Engineer: The target is an OmpA/MotB domain protein from Candidatus Accumulibacter.

Target sequence: MLFPRLPPPLCLACVLVLSACATTDKAPPGDSGQAAAAREQPSRVPATPVRVGSAKAPTPFADDETRRVVYFAFGETMIDSESADILRQNAQKLKEDPQLVVTLVGHTDNLGSAAYNLAVADKRIEAVSDRLRSLGVPRSQIRRLPVGSEQSSKQACDSEACRRTMRRVELVYERR

Starting minibinder: DDEIQKILDKILAIFLKIMKILKYLVEKYLKGNPELKKYLERKLEEIERRFFKMMYIINRELHEARQKAQ

Predicted structure:
Amino acid sequence: MLFPRLPPPLCLACVLVLSACATTDKAPPGDSGQAAAAREQPSRVPATPVRVGSAKAPTPFADDETRRVVYFAFGETMIDSESADILRQNAQKLKEDPQLVVTLVGHTDNLGSAAYNLAVADKRIEAVSDRLRSLGVPRSQIRRLPVGSEQSSKQACDSEACRRTMRRVELVYERR
Amino acid sequence: DDEIQKILDKILAIFLKIMKILKYLVEKYLKGNPELKKYLERKLEEIERRFFKMMYIINRELHEARQKAQ
């Protein structure tokens, strides 16, 4: 049996029919506790001091956004060498602090439909996420937010220079 | 104008469904052949990149054509 995948016409027919399958997976996302879980400890001073990591440590690159944004040429979803360097530095920060969570916020310019631009944003986020994971960042530290053209449609972006600034993925940090 | 955009969005939706199915099949049926699996995953990613780039060019040409018609 040299080629087990030889009958392609059968597979193609099955694929078209199966695209009508609805799957319902219950991920209950918004758990929400907006309530700060407390650390309402009755504050008796313990005999041993609790070592807390920096309670007020700034998030990575808070004072320099250019070190946590990666840009894309028009129509591109691939990481270039400059962006690879930026992602390497961000991956190091994420690996050093398991409390950090990064949200990958994907933006596009305003050319094309909203549906198309949402798909482009999603592919750009995927490229960034895959690179971070290949550098050792756990999936639990990475979140995704495809915005698409939602922001660029609100701005008067009528030049290529402006559109270039919109084609990006932002790395937005928070600590948990 | 609206009709062309509806067709393009439908083409996008169909393409994304096909790519999702193909990636699933590669993952499911090629676990025992990791070299072929990696090769096909890379080819599917290349096809996706080219599709999105072609779609961007088409959308840009339509945008420019609408501007000239004004």
């Amino acid at each position: 049996m040299l080629f087990p995948r030889l009958p392609p016409p059968l597979c193609l027919a099955c694929v078209l029919v199966l695209s009508a399958c609805a799957t319902t997976d219950k991920a209950p996302p918004g758990d929400s506790g907006q309530a700060a879980a407390a650390r309402e400890q009755p504050s008796r001073v313990p005999a041993t001091p609790v070592r807390v990591g920096s309670a007020k440590a700034p998030t990575p690159f808070a004072d320099d956004e250019t070190r946590r944004v990666v840009y894309f040429a028009f129509g591109e979803t691939m990481i270039d060498s400059e962006s690879a360097d930026i992602l390497r530095q961000n991956a190091q920060k994420l690996k050093e602090d398991p409390q950090l969570v990064v949200t990958l916020v994907g933006h596009t310019d305003n050319l094309g439909s909203a549906a198309y631009n949402l798909a482009v944003a999603d592919k750009r986020i995927e490229a960034v996420s895959d690179r971070l994971r290949s550098l050792g960042v756990p999936r639990s530290q990475i979140r995704r937010l495809p915005v698409g053209s939602e922001q660029s449609s609100k701005q008067a972006c009528d030049s290529e220079a402006c559109r270039r600034t919109m084609r990006r993925v932002e790395l937005v940090y928070e600590r948990r | 104008d609206d009709e062309i955009q509806k067709i393009l969005d439908k083409i996008l939706a169909i393409f994304l469904k096909i790519m999702k199915i193909l990636k699933y099949l590669v993952e499911k049926y090629l676990k025992g052949n990791p070299e072929l699996k990696k090769y096909l995953e890379r080819k599917l990613e290349e096809i996706e990149r080219r599709f999105f780039k072609m779609m961007y060019i088409i959308n840009r040409e339509l945008h420019e054509a609408r501007q000239k018609a004004q």

Analyst: All structures and outcomes here are computed predictions, not measurements.

Engineer: The first step puts Q5E and F52V into the binder. Gln5 touches target Ser113, and Phe52 lies against target Tyr116, Ala119, Val120 and Lys123. These replacements would impair recognition. True?

Analyst: True, predicted recognition is severely impaired, and no reliable pose emerges. Valine may be too short to cover that patch, though Q5E could share the blame.

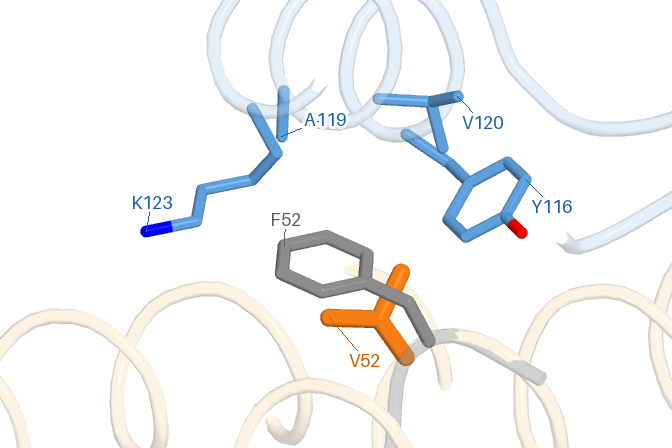
F52V, with the old side chain gray, the new one orange, and target Tyr116, Ala119, Val120 and Lys123 blue. In every panel, a dashed line is a polar contact in that particular model; the discussion ignores those that don't recur across predictions.

Engineer: How does Q5H with E48I compare with the incumbent, still the starting design? Binder Gln5 meets target Ser113, and Glu48 forms a salt bridge with target Lys123.

Analyst: It matches closely in predicted affinity. Both new side chains only graze those partners, but the pose shifts and binder Glu45 pairs with Lys123, perhaps compensating.

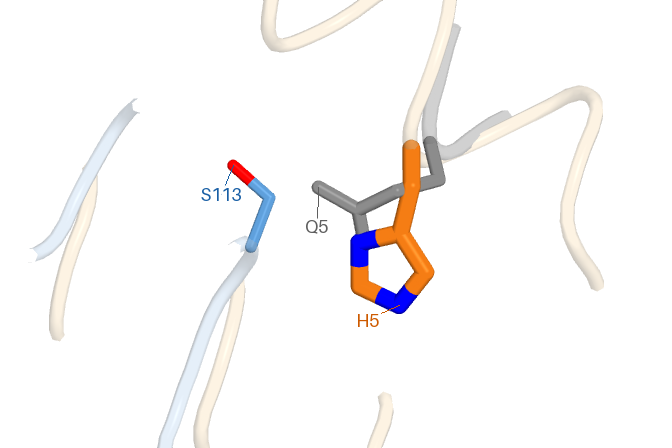
Q5H with target Ser113.

Engineer: Is binding diminished by I21E with F52Y? Ile21, in the binder's first helix, has no stable target contact; Phe52, in the second, covers the target's Tyr116 patch.

Analyst: No, predicted binding is undiminished. Glu21 finds no partner, and Tyr52 keeps phenylalanine's contacts, suggesting there is room for the hydroxyl.

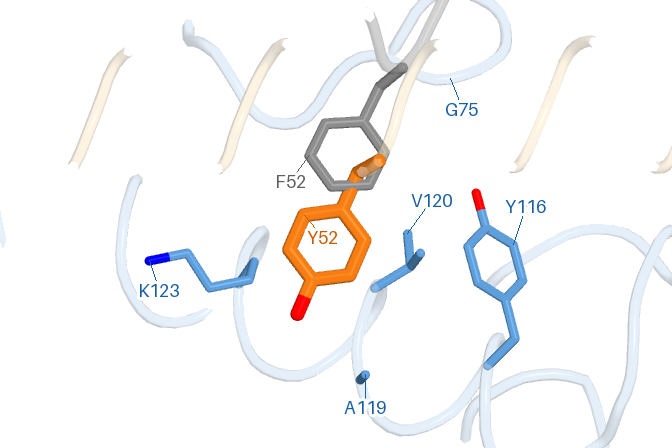
F52Y with target Tyr116, Ala119, Val120 and Lys123.

Engineer: Does the binder do better with I21F and L30Q? Neither Ile21 nor the loop residue Leu30 consistently touches the target.

Analyst: No, about the same in the prediction. Binder Glu48 now rests against target Lys123, but neither new residue engages, which probably explains the indifference.

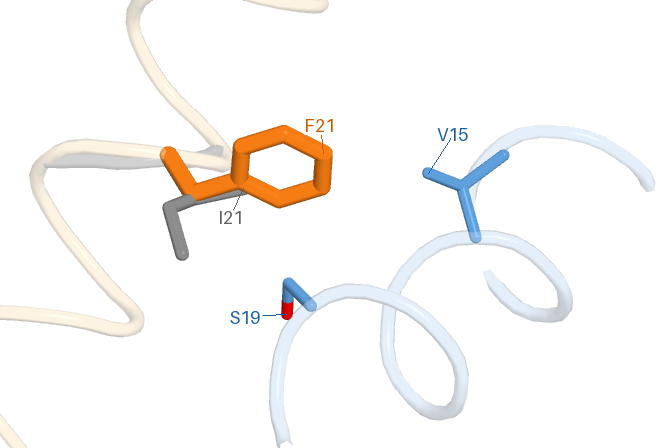
I21F with target Val15 and Ser19.

Engineer: Is L30Y with F52L worth synthesizing for tighter binding? It changes that unengaged loop residue and the ring lying on target Tyr116.

Analyst: Probably not; predicted binding looks unchanged. Binder Tyr30 reaches target Leu12. Leu52 gives up target Ala119 and Val120 but still touches Tyr116 and Lys123, which may be enough.

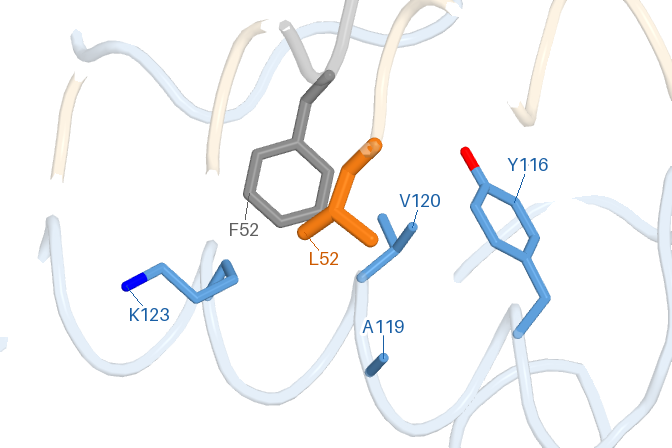
F52L with target Tyr116, Ala119, Val120 and Lys123.

Engineer: Then F52L alone, taking the ring off that patch, would impair recognition. True?

Analyst: Not true; predicted recognition stays steady. Leu52 retains packing and a backbone hydrogen bond with target Tyr116, while binder Glu45 and Glu48 gain contact with target Lys123. Aromaticity appears dispensable here.

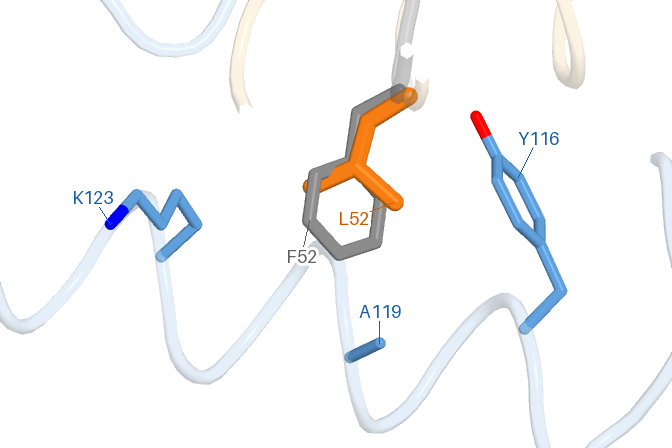
F52L with target Tyr116, Ala119 and Lys123.

Engineer: How does F52Q with K53H compare with the incumbent? Phe52 sits on target Tyr116, and Lys53 forms a salt bridge with target Glu76.

Analyst: It falls far short in predicted affinity, with no dependable pose. Glutamine is polar where a hydrophobic group sat, and mostly neutral histidine is a poor partner for glutamate. Either could be responsible.

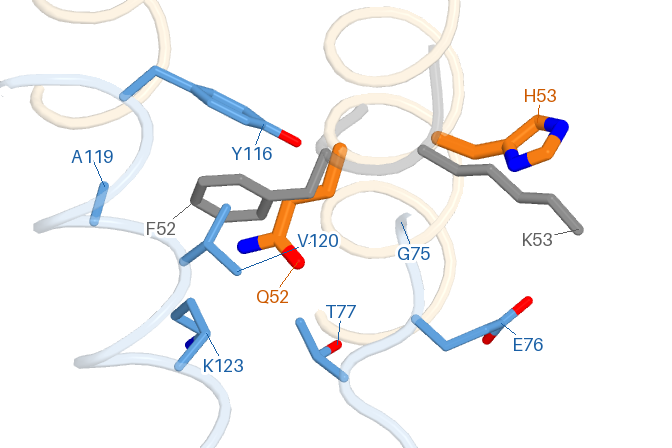
F52Q and K53H with target Glu76, Tyr116 and Lys123.

Engineer: Is binding diminished by K23S with F52R? Binder Lys23 lies near the like charge of target Lys123, which Phe52 also touches.

Analyst: Yes, predicted binding is greatly diminished, and the binder cannot be placed with confidence. Arginine beside Lys123 plausibly adds repulsion that outweighs any relief from Ser23, though their effects aren't separated.

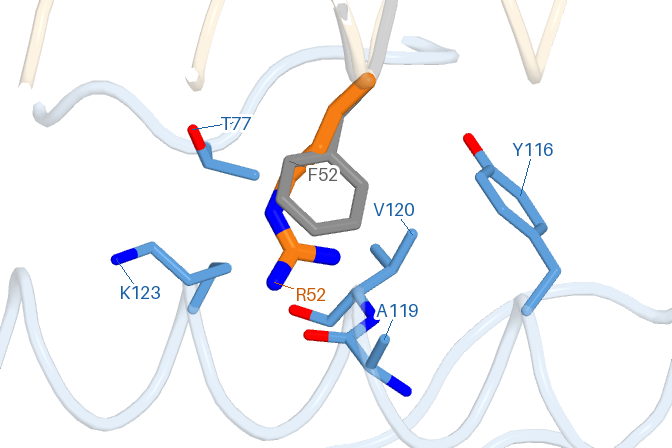
F52R with target Tyr116, Ala119, Val120 and Lys123.

Engineer: Does the binder do better with I18T and F52L? Ile18, in the first helix, has no lasting target contact, while Phe52 covers the target's Tyr116 patch.

Analyst: Yes, predicted binding is better, and both replacements enter the incumbent. Leu52 behaves as before, binder Glu45 pairs with target Lys123, and binder Lys53 gains target Gly75. Since F52L alone is neutral, I18T seems to make the difference, but Thr18 has no steady contact to explain why.

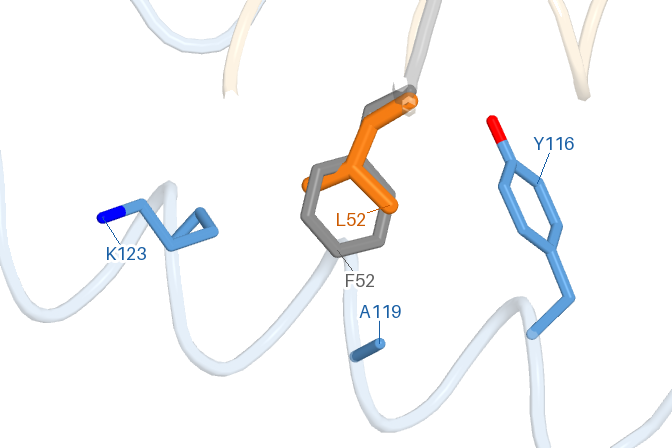
F52L with target Tyr116, Ala119 and Lys123.

Engineer: Is E48R worth synthesizing on this new incumbent? Glu48 leans on target Lys123 and forms a salt bridge with it.

Analyst: No, it is expected to bind far worse. No trustworthy pose results, probably because reversing the charge turns attraction into repulsion. The earlier neutral isoleucine would impose no such penalty.

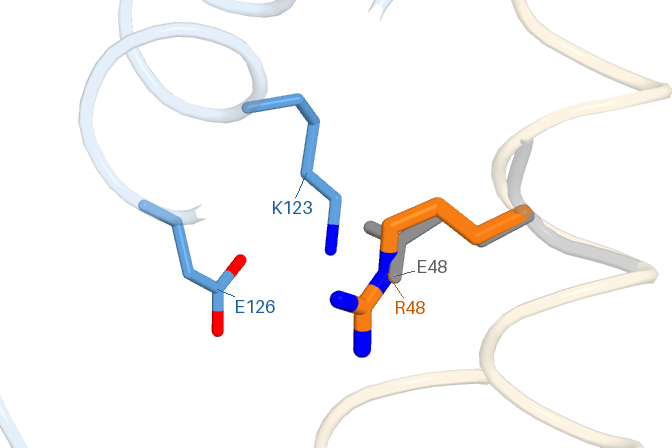
E48R with target Lys123 and Glu126.

Engineer: Further along the binder's second helix, Asn59 touches target Gly112 and Arg60 touches target Leu111. N59H with R60D would impair recognition. True?

Analyst: True, predicted recognition suffers badly, leaving the pose uncertain. Aspartate lacks arginine's long stem for packing and may be repelled by target Asp109, but histidine could also contribute.

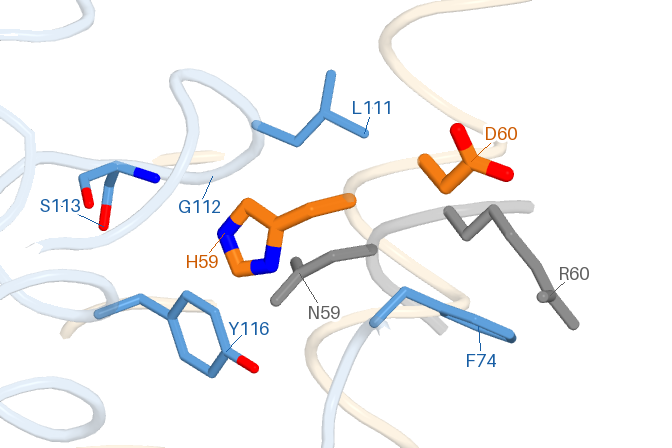
N59H and R60D with target Leu111, Gly112 and Tyr116.

Engineer: How does N59F alone compare with the incumbent? Asn59's only partner is target Gly112.

Analyst: It outperforms the incumbent in predicted affinity and takes its place. Phe59 spreads across target Gly112, Ser113 and Tyr116, although binder Lys53 loses target Gly75. Glycine leaves the loop backbone accessible, and a flat ring probably buries that surface well while reaching the tyrosine.

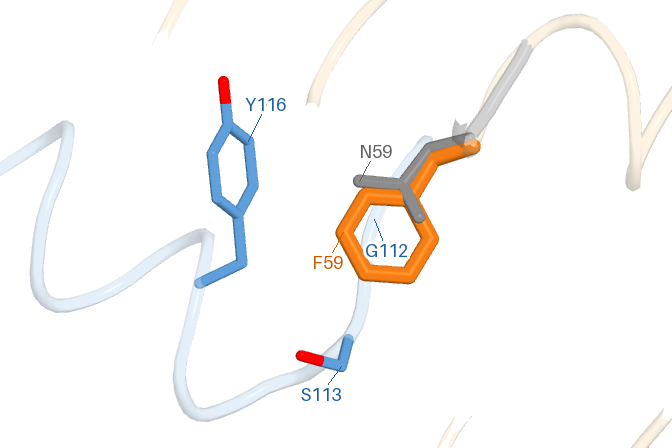
N59F with target Gly112, Ser113 and Tyr116.

Engineer: Is binding diminished by K17R? Lys17, in the binder's first helix, has no regular partner on the target.

Analyst: No, computed binding holds level. Arginine keeps the charge and likewise finds no partner, so the interface presumably feels little difference. The incumbent stays.

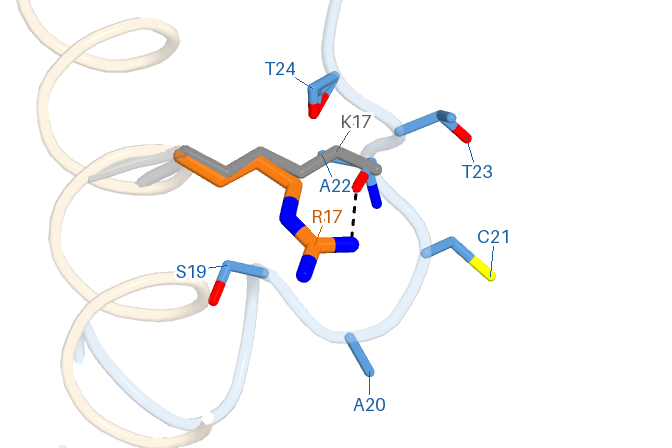
K17R with target Ser19 through Thr24.

Engineer: Does the binder do better with Q5T and E45K? Gln5 touches target Ser113; Glu45 pairs with target Lys123 but sits near the like charge of target Glu126.

Analyst: Yes, modelled binding is better, and both are carried forward. Thr5 only brushes Ser113, while Lys45 forms a salt bridge with target Asp130. Lysine probably suits this acidic stretch of the target helix, though neither replacement is assessed alone.

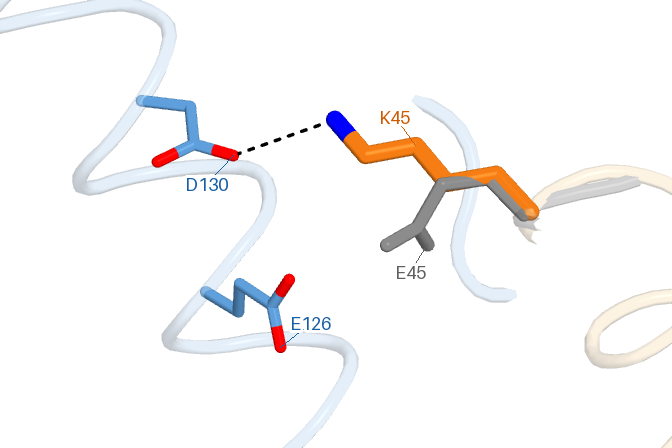
E45K with target Glu126 and Asp130.

Engineer: Is D9S worth synthesizing for tighter binding? Asp9, in the binder's first helix, hydrogen-bonds to target Ser113.

Analyst: No, it is predicted to bind far worse. The pose shifts, yet Ser9 still makes that hydrogen bond, so the contacts don't explain the loss. A charged carboxylate may simply be the stronger acceptor.

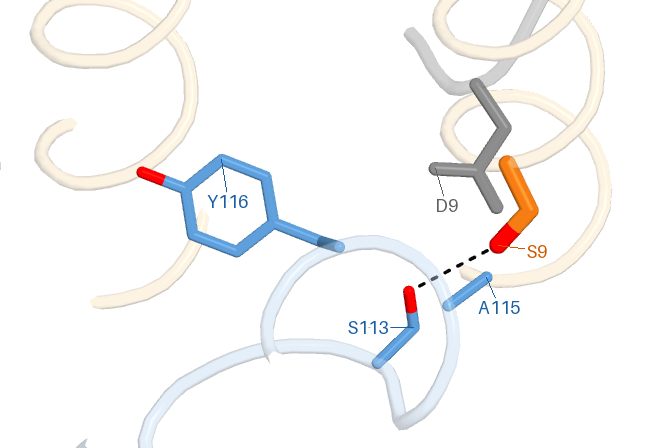
D9S with target Ser113, Ala115 and Tyr116.

Engineer: Tyr39, in the binder's second helix, makes no persistent target contact. Y39R would impair recognition. True?

Analyst: Not true; predicted recognition stays steady, and the incumbent remains. Arg39 also stays unengaged, so its charge is probably too remote to matter.

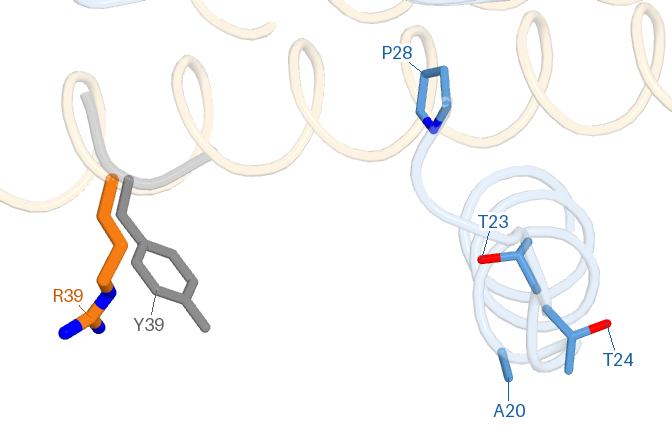
Y39R with target Ala20, Thr23, Thr24 and Pro28.

Engineer: How does M55R compare with the incumbent? Met55 nestles against target Tyr116.

Analyst: It falls far short in predicted affinity. Arg55 still touches Tyr116 and adds a hydrogen bond to target Ser113, but binder Phe59 loses its contact with that serine. The new bond probably cannot repay partly burying a charge and disturbing the neighbouring ring.

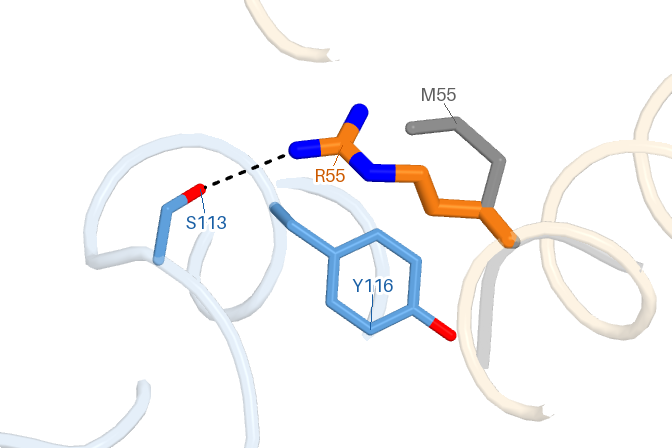
M55R with target Ser113 and Tyr116.

Engineer: Is binding diminished by F59T with R60K? Phe59 now covers target Leu111, Gly112, Ser113 and Tyr116, and Arg60 touches Leu111.

Analyst: Yes, predicted binding drops sharply. Lys60 keeps Leu111, but Thr59 reaches only Gly112. Losing the ring's coverage is the likelier cause, consistent with the gain from N59F, though R60K isn't excluded.

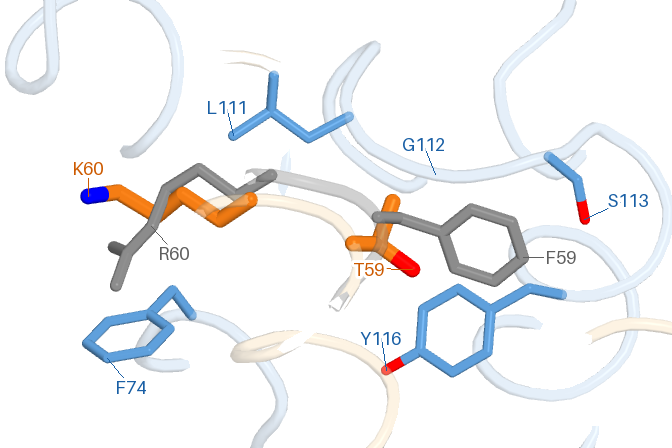
F59T and R60K with target Leu111, Gly112, Ser113 and Tyr116.

Engineer: Which design is best overall?

Analyst: The incumbent carrying Q5T, I18T, E45K, F52L and N59F. It has a confidently modelled interface and is predicted to bind far better than the start.

Final sequence: DDEITKILDKILAIFLKTMKILKYLVEKYLKGNPELKKYLERKLKEIERRFLKMMYIIFRELHEARQKAQ

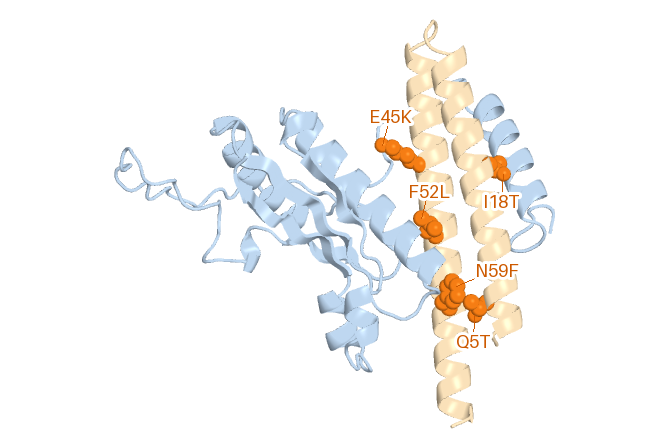
The final complex, with the target pale blue, the binder pale orange, and side chains that differ from the start as orange spheres.

Engineer: What does this target want from a binder?

Analyst: The predictions favor a hydrophobic helix face over target Tyr116 and the loop from Leu111 to Ser113. On the binder, that means leucine, phenylalanine or tyrosine at 52, methionine rather than arginine at 55, and phenylalanine at 59. Binder Tyr56, never varied, sits among them, touching target Phe74, Gly75, Leu111 and Tyr116 and hydrogen-bonding to Asp109.

Around that core they favor matched polar partners: binder Asp9 for target Ser113, binder Glu48 for target Lys123 and, less certainly, binder Lys45 and Lys53 for target Asp130 and Glu76 respectively. Binder Thr18 seems helpful for unclear reasons, while positions 17, 21, 30 and 39 tolerate the replacements tried.

They disfavor arginine at 48 or 55 and serine at 9. On the evidence of paired replacements only, they also argue against valine, glutamine or arginine at 52, threonine at 59 and aspartate at 60.